The residue that stands out at this site is an arginine on one of the target's strands. It puts a positive charge in a patch that also holds cysteine, isoleucine and leucine side chains, so a binder has to offer greasy surface and still live with that charge. The target is the tRNA(Phe) 7-((3-amino-3-carboxypropyl)-4-demethylwyosine(37)-N(4))-methyltransferase of Candidatus Pacearchaeota archaeon, and the chain modelled here may be only one domain of it.

Target sequence: MYNFDNSKKSILGKEDKSSIGEVDSRIVGLCDVVNGRDDMFTTSSCSGRVVLIRDSDKKESGLFLFRSHELISFEELKREIERVAGEVSSGMVMFKQEPCLLVVSCKDDGVMDWLFGIARNNGWKKSGVLGGKKRLVELMSSGSLEFPVAKDGRVLVDDSFLKVVVERANRNLVRSWERIGGLKGMIEG

The binder is a 63-residue minibinder, and it began as this chain.

Starting binder sequence: RYYMTEEQLFSYFYFLVMRPSIFRFILDGEFYEVDLDKLFEDEVKELFEKIKDSWDNLDYIFT

Here is the predicted structure of the unmutated complex.
């Protein structure tokens, strides 16, 4: 029942400039290059992000306490941690910084293997072939941070730690954007 | 044809929901657009229940 050309046309044809959803400007160029080919299209994209999230043993859902796709400042991060610590009186609050992600549906196995190979050679080292009838390839760079910042309403971290965190997280985000540019060039080239 | 249990599928869906800002899909000929930045816990579960039986054939994009 699955038809690659119909699926691509259907979903991309419905993606107009709606009032909700800002396009992630740092990855849109790569997405355009991928989607412009006849043999692949993107099914998920993110240029990288910083979040504060409640730690949960259950995988059913999470509560987003703060989410950003931009570089952060120390002042902003401190303010957001203090705010969410006051809101989450029980349990753990985690800081996460995630790298870029691109999931691509490929028309055939050869395209899938090719894309996986060039991404791996261009620094997307956390990539994997998901396969299936949609021939999904999950491309993801390395360079992440994850640790608790508050517990039971109490902030666990001080200013000097947060300043280091901001420096490292922003460096990792910029590195993800460089990986995006690199992969875009490899697919064009 | 199945590759994942419902639990495994929910875990993967959760992974996809947690990163992008928008989830767009076509279900039964209708186009849906969900702002993931505004999603509450119960709404993630409701969304999964809505699409889980169709997932293998679902036309979707996360951005």
């Amino acid at each position: 029942m699955y038809n690659f050309d119909n699926s691509k046309k259907s979903i991309l044809g419905k993606e107009d400039k709606s009032s909700i959803g800002e396009v992630d400007s740092r990855i849109v160029g790569l997405c355009d290059v991928v989607n412009g080919r006849d043999d692949m299209f993107t099914t998920s994209s993110c240029s990288g992000r910083v979040v504060l999230i409640r730690d949960s043993d259950k995988k059913e859902s999470g509560l987003f306490l703060f989410r950003s796709h931009e570089l952060i400042s120390f002042e902003e991060l401190k303010r957001e941690i203090e705010r969410v610590a006051g809101e989450v009186s029980s349990g753990m609050v985690m800081f996460k910084q995630e790298p870029c992600l691109l999931v691509v549906s490929c028309k055939d196995d050869g395209v899938m293997d090719w894309l996986f190979g060039i991404a791996r050679n261009n620094g997307w080292k956390k990539s994997g072939v998901l396969g299936g009838k949609k021939r999904l390839v999950e491309l993801m760079s390395s360079g992440s941070l994850e640790f608790p910042v508050a517990k039971d309403g109490r902030v666990l971290v001080d200013d000097s730690f947060l300043k280091v965190v901001v420096e490292r997280a922003n460096r990792n985000l910029v590195r993800s954007w460089e990986r995006i540019g690199g992969l875009k060039g490899m697919i064009e080239g | 044809r199945y590759y994942m249990t419902e639990e495994q599928l929910f875990s993967y869906f959760y992974f996809l929901v947690m990163r992008p800002s928008i989830f767009r899909f076509i279900l039964d000929g209708e186009f849906y657009e969900v702002d993931l930045d505004k999603l509450f816990e119960d709404e993630v579960k409701e969304l999964f229940e809505k699409i889980k039986d169709s997932w293998d054939n679902l036309d979707y994009i996360f951005t």

That arginine is the target's Arg49. At the start, the binder's Arg19 lay close to it, like charge near like charge, while forming a salt bridge with the target's Glu98. Around them the target offered a loop from Asp57 to Phe64, a helical stretch with Ser10, Ile11, Lys14 and Glu15, and an exposed strand at Thr43 to Ser45, which paired with the backbone of the binder's Phe62. The structures and the outcomes below are all computed; nobody has measured whether any of these designs binds. Each round placed two mutations on the running best, the strongest design by prediction up to that point.

## Round 1: glutamate 33 to methionine, leucine 58 to aspartate

The interface score for glutamate 33 to methionine with leucine 58 to aspartate was predicted to be far worse than that of the running best, which stayed as it was. Glu33, on the binder's second strand, had hydrogen-bonded to the target's Ser18 and lain against Ser18 and Ile20. Leu58, in a loop, had used its backbone to hydrogen-bond to Lys134. The model could not place the double mutant reliably, so its new contacts cannot be read. Methionine cannot replace the side-chain hydrogen bond to Ser18, which may be part of the cost.

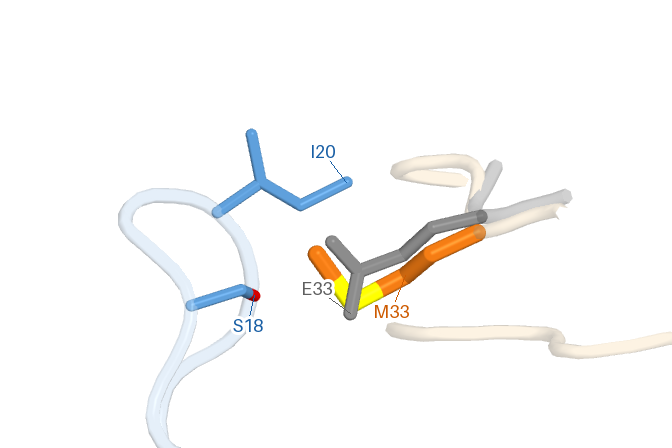
Close-up of glutamate 33 to methionine laid onto the earlier design's pose, with the old side chain gray, the new one orange and the target's Ser18 and Ile20 blue. These views use one predicted model apiece and draw its polar contacts as dashes; only those that persist from model to model count as bonds in the text.

## Round 2: serine 11 to alanine, tyrosine 14 to isoleucine

Following serine 11 to alanine and tyrosine 14 to isoleucine, binding to the target was predicted to be about unaltered, and the running best was kept. Both positions are on the binder's first helix. Residue 11 had no steady contact with the target before or after. Tyr14 had rested against Ser61 and Gly62 and hydrogen-bonded through its side chain to the backbone of Gly62; Ile14 made only marginal contact with Leu63. The binder's Met18 also lost its contact with Ile53. The contacts do not explain why so much could go at so little predicted cost.

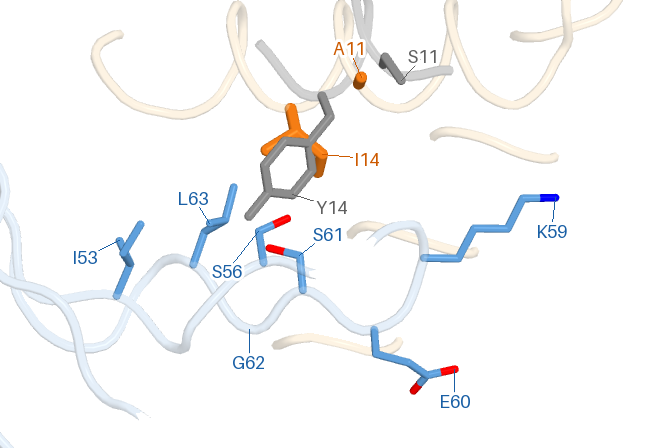
Close-up of tyrosine 14 to isoleucine and serine 11 to alanine, with the target's Ile53, Lys59, Ser61, Gly62 and Leu63 among the residues drawn.

## Round 3: phenylalanine 40 to asparagine, isoleucine 61 to threonine

For the variant with phenylalanine 40 to asparagine and isoleucine 61 to threonine, the predicted binding affinity improved, and it became the running best. Phe40, in a loop, had no steady contact with the target, and Asn40 made only slight contact with Ser61 and Leu63. On the third strand, Ile61 had lain against Ile11 and Thr43; Thr61 kept both and added Glu15. Elsewhere, the binder's Ser21 gained a hydrogen bond to Arg49, and Arg24 gained one to the backbone of Gly21. A small, polar threonine probably suits a spot shared by Glu15 and Thr43, though the two mutations came together and neither can claim the gain.

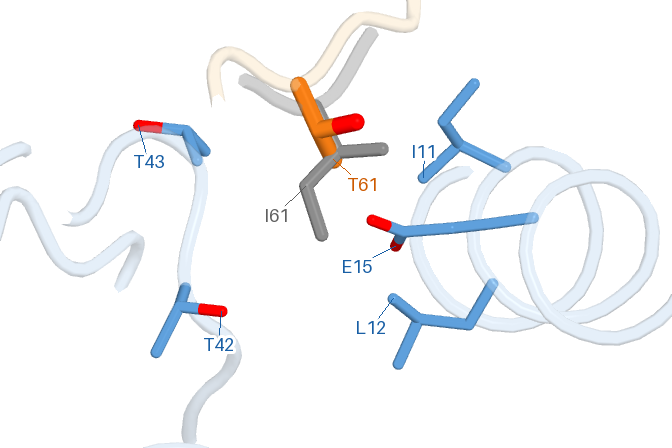
Close-up of isoleucine 61 to threonine, with the target's Ile11, Glu15 and Thr43 among the residues drawn.

## Round 4: tyrosine 12 to lysine, tyrosine 60 to glutamine

The interface score for tyrosine 12 to lysine with tyrosine 60 to glutamine was predicted to be far worse than that of the running best, which remained in place. Tyr12, on the first helix, had lain against the target's Leu130, and Tyr60, on the third strand, against Thr43. The model gave no dependable placement for the variant. Both mutations removed an aromatic ring, and the first set a charge where the neighbor was a leucine, a likely reason for the drop.

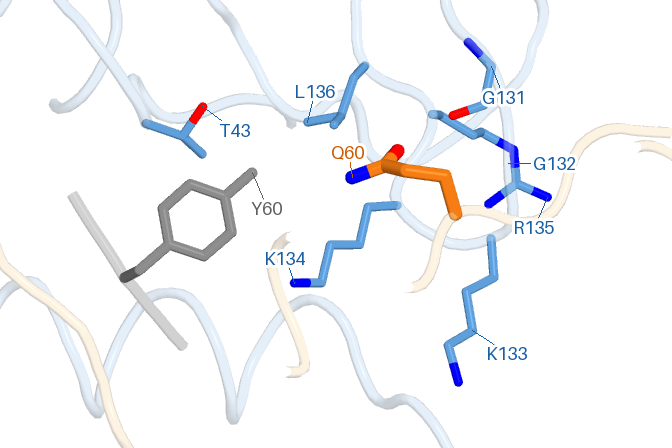
Close-up of tyrosine 60 to glutamine laid onto the earlier design's pose, with the target's Thr43, Lys133 and Lys134 among the residues drawn.

## Round 5: methionine 18 to tyrosine, asparagine 57 to aspartate

Following methionine 18 to tyrosine and asparagine 57 to aspartate, binding to the target was predicted to be reduced, so the variant was dropped. Met18, on the first helix, had rested against Ile53 and Phe64. Tyr18 turned to Lys59 and Leu63 instead, with a side-chain hydrogen bond to the backbone of Lys59. In its loop, Asn57 had hydrogen-bonded to Lys133; Asp57 formed a salt bridge with that lysine, touched Met1 and Tyr2, and hydrogen-bonded to the backbone of Tyr2. Yet the whole pose shifted, and the binder's Tyr12, Phe15 and Arg19 lost contact with Leu130, Glu138 and Cys46. Those losses may have outweighed the new polar contacts.

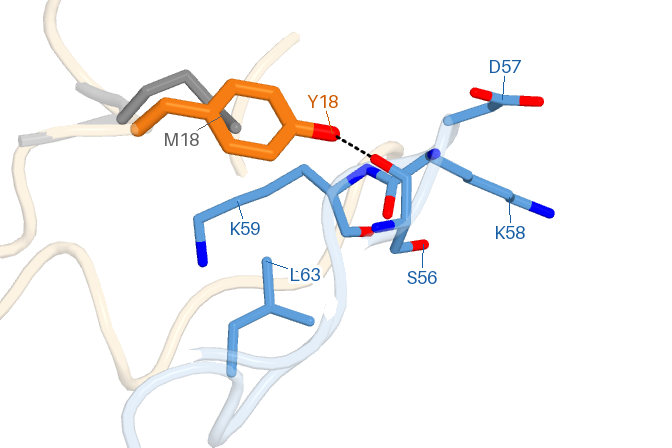
Close-up of methionine 18 to tyrosine, with the old binder laid onto the new pose and the target's Lys59 and Leu63 among the residues drawn.

## Round 6: isoleucine 26 to valine, leucine 58 to glutamine

For the variant with isoleucine 26 to valine and leucine 58 to glutamine, the predicted binding affinity declined sharply, and the running best stood. Ile26, on the first strand, had lain against Ser10, Ile11 and Lys14 of the target's helix. Leu58 had again contributed a backbone hydrogen bond to Lys134. No trustworthy pose came back for the pair. Valine is only slightly smaller than isoleucine, and the contacts alone do not account for so large a fall.

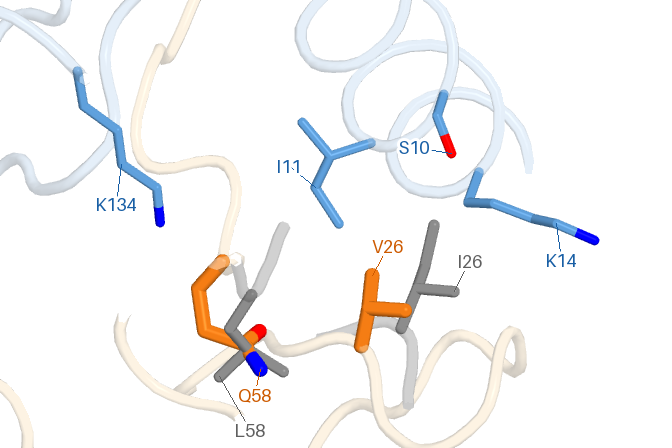
Close-up of isoleucine 26 to valine and leucine 58 to glutamine laid onto the earlier design's pose, with the target's Ser10, Ile11, Lys14 and Lys134 drawn.

## Round 7: methionine 18 to phenylalanine, proline 20 to phenylalanine

The interface score for methionine 18 to phenylalanine with proline 20 to phenylalanine was predicted to be far better than that of the running best, and the variant took its place. Phe18 exchanged Met18's contacts with Ile53 and Phe64 for Lys59 and Leu63, with a backbone hydrogen bond to Arg49. Pro20, in the loop after the helix, had offered only a backbone hydrogen bond to Arg67. Phe20 gave that up and covered Ser44, Ser45, Cys46 and Leu101. Some contacts were lost, including Ser21's hydrogen bond to Arg49. The likeliest reason for the gain is the added hydrophobic surface, but the two mutations were not separated here.

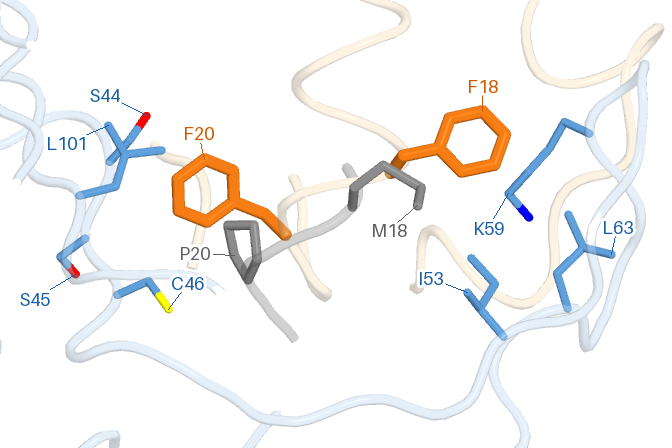
Close-up of methionine 18 to phenylalanine and proline 20 to phenylalanine, with the target's Cys46, Ile53, Lys59, Leu63 and Leu101 among the residues drawn.

## Round 8: phenylalanine 20 to methionine, isoleucine 22 to threonine

Following phenylalanine 20 to methionine and isoleucine 22 to threonine, binding to the target was predicted to be about unaltered, and the running best was retained. Met20 kept only Ser45 of the four residues Phe20 had covered. On the first strand, Ile22 had touched Ile20 and Gly21, and Thr22 kept only Ile20. The contacts shrank at both positions, yet they do not explain why the prediction hardly moved.

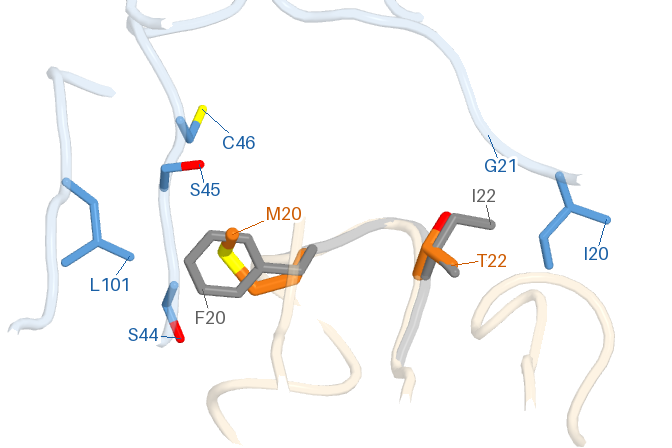
Close-up of phenylalanine 20 to methionine and isoleucine 22 to threonine, with the target's Ile20, Gly21, Ser45, Cys46 and Leu101 among the residues drawn.

## Round 9: isoleucine 22 to glutamine, aspartate 37 to phenylalanine

For the variant with isoleucine 22 to glutamine and aspartate 37 to phenylalanine, the predicted binding affinity declined, and the variant was set aside. Gln22 touched the same two residues as Ile22, Ile20 and Gly21. Asp37, in a loop, had far more to lose. Its backbone had hydrogen-bonded to Lys59 and paired with Gly62, and its side chain had hydrogen-bonded to the backbone of Leu63 and Phe64. Phe37 merely lay against Phe64 and Arg67. A phenylalanine side chain cannot make those hydrogen bonds, which probably hurt.

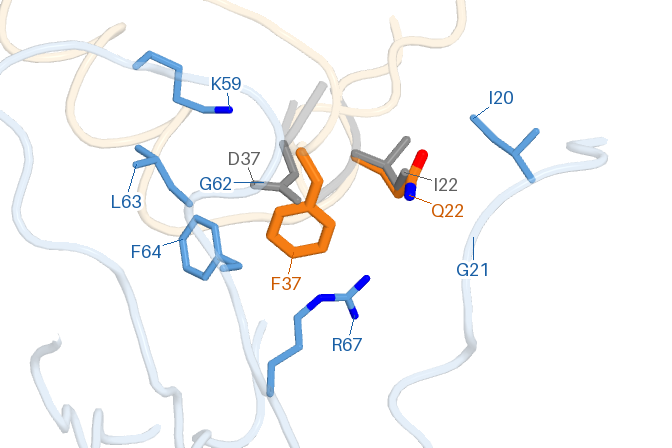
Close-up of aspartate 37 to phenylalanine and isoleucine 22 to glutamine, with the target's Ile20, Gly21, Gly62, Phe64 and Arg67 among the residues drawn.

## Round 10: phenylalanine 31 to aspartate, phenylalanine 62 to serine

The interface score for phenylalanine 31 to aspartate with phenylalanine 62 to serine was predicted to be far worse than that of the running best, which was left unchanged. Phe31, on the second strand, had lain against the target's Lys14. Phe62, on the third, had rested against Ser44 while its backbone paired with Thr43 and Ser45. The variant's pose was too uncertain to interpret. An aspartate might have been expected to welcome Lys14, so the loss of two large aromatic side chains seems the likelier trouble.

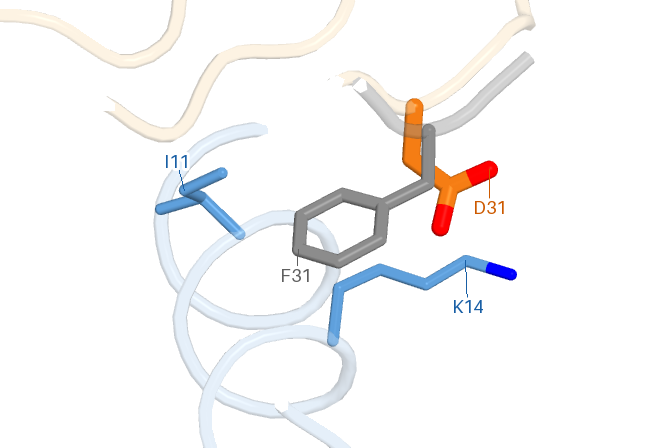
Close-up of phenylalanine 31 to aspartate laid onto the earlier design's pose, with the target's Ile11 and Lys14 drawn.

## Round 11: methionine 4 to leucine, phenylalanine 20 to methionine

Following methionine 4 to leucine and phenylalanine 20 to methionine, binding to the target was predicted to be about unaltered, and the running best carried on. Residue 4, in a loop, had no steady contact with the target in either form. Met20 again held on to Ser45 and gave up Ser44, Cys46 and Leu101. Methionine is also sizable and hydrophobic, which may be why it served about as well as phenylalanine.

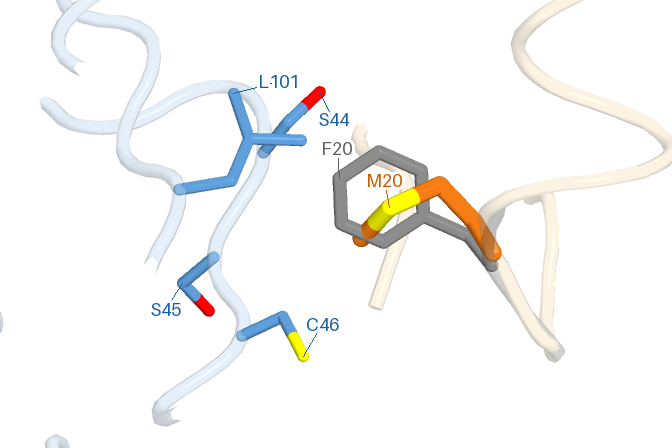
Close-up of phenylalanine 20 to methionine, with the target's Ser44, Ser45, Cys46 and Leu101 drawn.

## Round 12: leucine 36 to arginine, asparagine 40 to serine

For the variant with leucine 36 to arginine and asparagine 40 to serine, the predicted binding affinity declined, and the running best held its place. Leu36, on the second strand, had made a backbone hydrogen bond to Lys59. Arg36 lost it and only grazed Lys59, Glu60 and Leu63. Ser40 kept the same faint contacts as Asn40. Three other binder residues, Tyr14, Val17 and Asp37, also lost contacts with Lys59. Bringing a positive charge up to a lysine is a plausible cause.

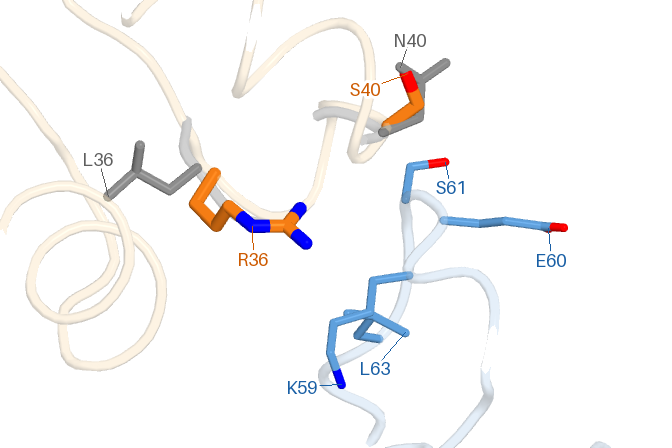
Close-up of leucine 36 to arginine and asparagine 40 to serine, with the target's Lys59, Glu60, Ser61 and Leu63 drawn.

## Round 13: phenylalanine 18 to methionine, asparagine 57 to aspartate

The interface score for phenylalanine 18 to methionine with asparagine 57 to aspartate was predicted to be about equal to that of the running best, which was kept. Met18 preserved the backbone hydrogen bond to Arg49 and the contact with Lys59 but lost Leu63, and the binder's Val17 lost Lys59. Asp57 kept Asn57's contact with Tyr2 and the hydrogen bond to its backbone, and added a salt bridge with Lys133. That attraction between opposite charges may have offset the thinner contact at position 18.

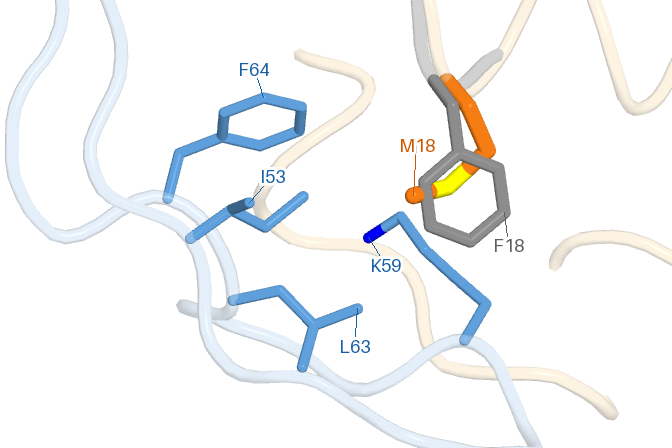
Close-up of phenylalanine 18 to methionine, with the target's Ile53, Lys59, Leu63 and Phe64 drawn.

## Round 14: aspartate 56 to leucine, phenylalanine 62 to leucine

Following aspartate 56 to leucine and phenylalanine 62 to leucine, binding to the target was predicted to be greatly reduced, and the variant was discarded. Asp56, in a loop, had made only faint contact with Tyr2, Lys133 and Lys134. Phe62 had been resting on Ser44, its backbone paired with Thr43 and Ser45. Once more the model offered no pose firm enough to read. Leucine is hydrophobic but smaller than phenylalanine and not aromatic, which may matter at position 62.

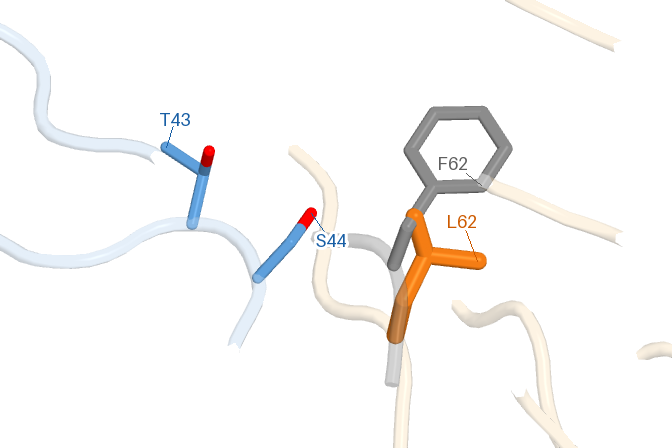
Close-up of phenylalanine 62 to leucine, with the target's Thr43 and Ser44 drawn.

## Round 15: arginine 24 to valine, leucine 39 to alanine

For the variant with arginine 24 to valine and leucine 39 to alanine, the predicted binding affinity declined, and the running best was not replaced. Arg24, on the first strand, had lain against Glu15 and Ser18, with side-chain hydrogen bonds to Ser18 and to the backbone of Ile20. Val24 had no steady contact at all. In its loop, Ala39 kept the backbone hydrogen bond to Lys59 but lost the backbone pairing with Ser61. Asp37 gained a salt bridge with Arg67, which evidently did not compensate. Valine has neither charge nor hydrogen-bonding groups in its side chain, a likely handicap beside Glu15.

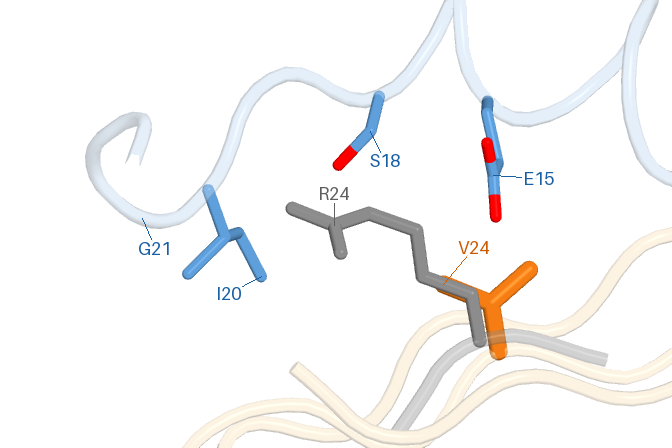
Close-up of arginine 24 to valine, with the target's Glu15, Ser18, Ile20 and Gly21 drawn.

## The final design

The best design overall was the one from Round 7. It carried phenylalanine 40 to asparagine, isoleucine 61 to threonine, methionine 18 to phenylalanine and proline 20 to phenylalanine. It was predicted to bind far better than the starting design, and its modelled interface was a confident one.

Final binder sequence: RYYMTEEQLFSYFYFLVFRFSIFRFILDGEFYEVDLDKLNEDEVKELFEKIKDSWDNLDYTFT

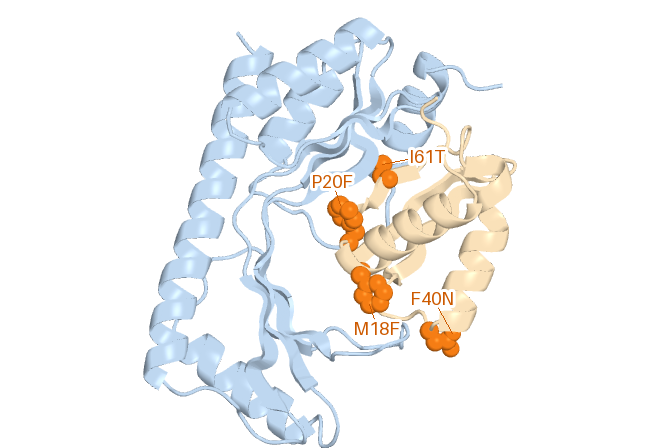
The whole final complex, with the target pale blue, the binder pale orange and the side chains that differ from the start shown as orange spheres.

## What this target wants from a binder

The predictions favored a binder with a hydrophobic face, a few well-placed polar groups and an undisturbed backbone along the target's edges. At position 20, a large hydrophobic side chain looked useful beside Ser45, Cys46 and Leu101; phenylalanine and methionine scored about alike there. Position 18 seemed similarly tolerant of phenylalanine or methionine near Lys59, while tyrosine came with a shifted pose and a worse prediction.

Position 62 gave the most consistent warning. Both serine and leucine there went with very poor predictions, so phenylalanine is the safer choice against Ser44, although each came with a second mutation. Tyrosines 12 and 60, Phe31 and Ile26 also belonged to the hydrophobic face, and every variant that altered them fared far worse, again always in pairs. Leu58 is best left alone for the same reason.

Polar side chains appeared to earn their place where they met a partner: Arg24 near Glu15 and Ser18, Glu33 at Ser18, Asp37 at the backbone of Leu63 and Phe64, and threonine at 61 beside Glu15 and Thr43. Arg19, with its salt bridge to Glu98, was never varied, so its worth is untested. Aspartate at 57 could reach Lys133, but brought no clear predicted gain.

What the predictions advise against is adding positive charge near Lys59, replacing Asp37 with a greasy ring, and stripping aromatic side chains from the strands that face the target. Positions 4 and 11, which had no steady contact with the target, appeared free to change, at least in the conservative ways tried.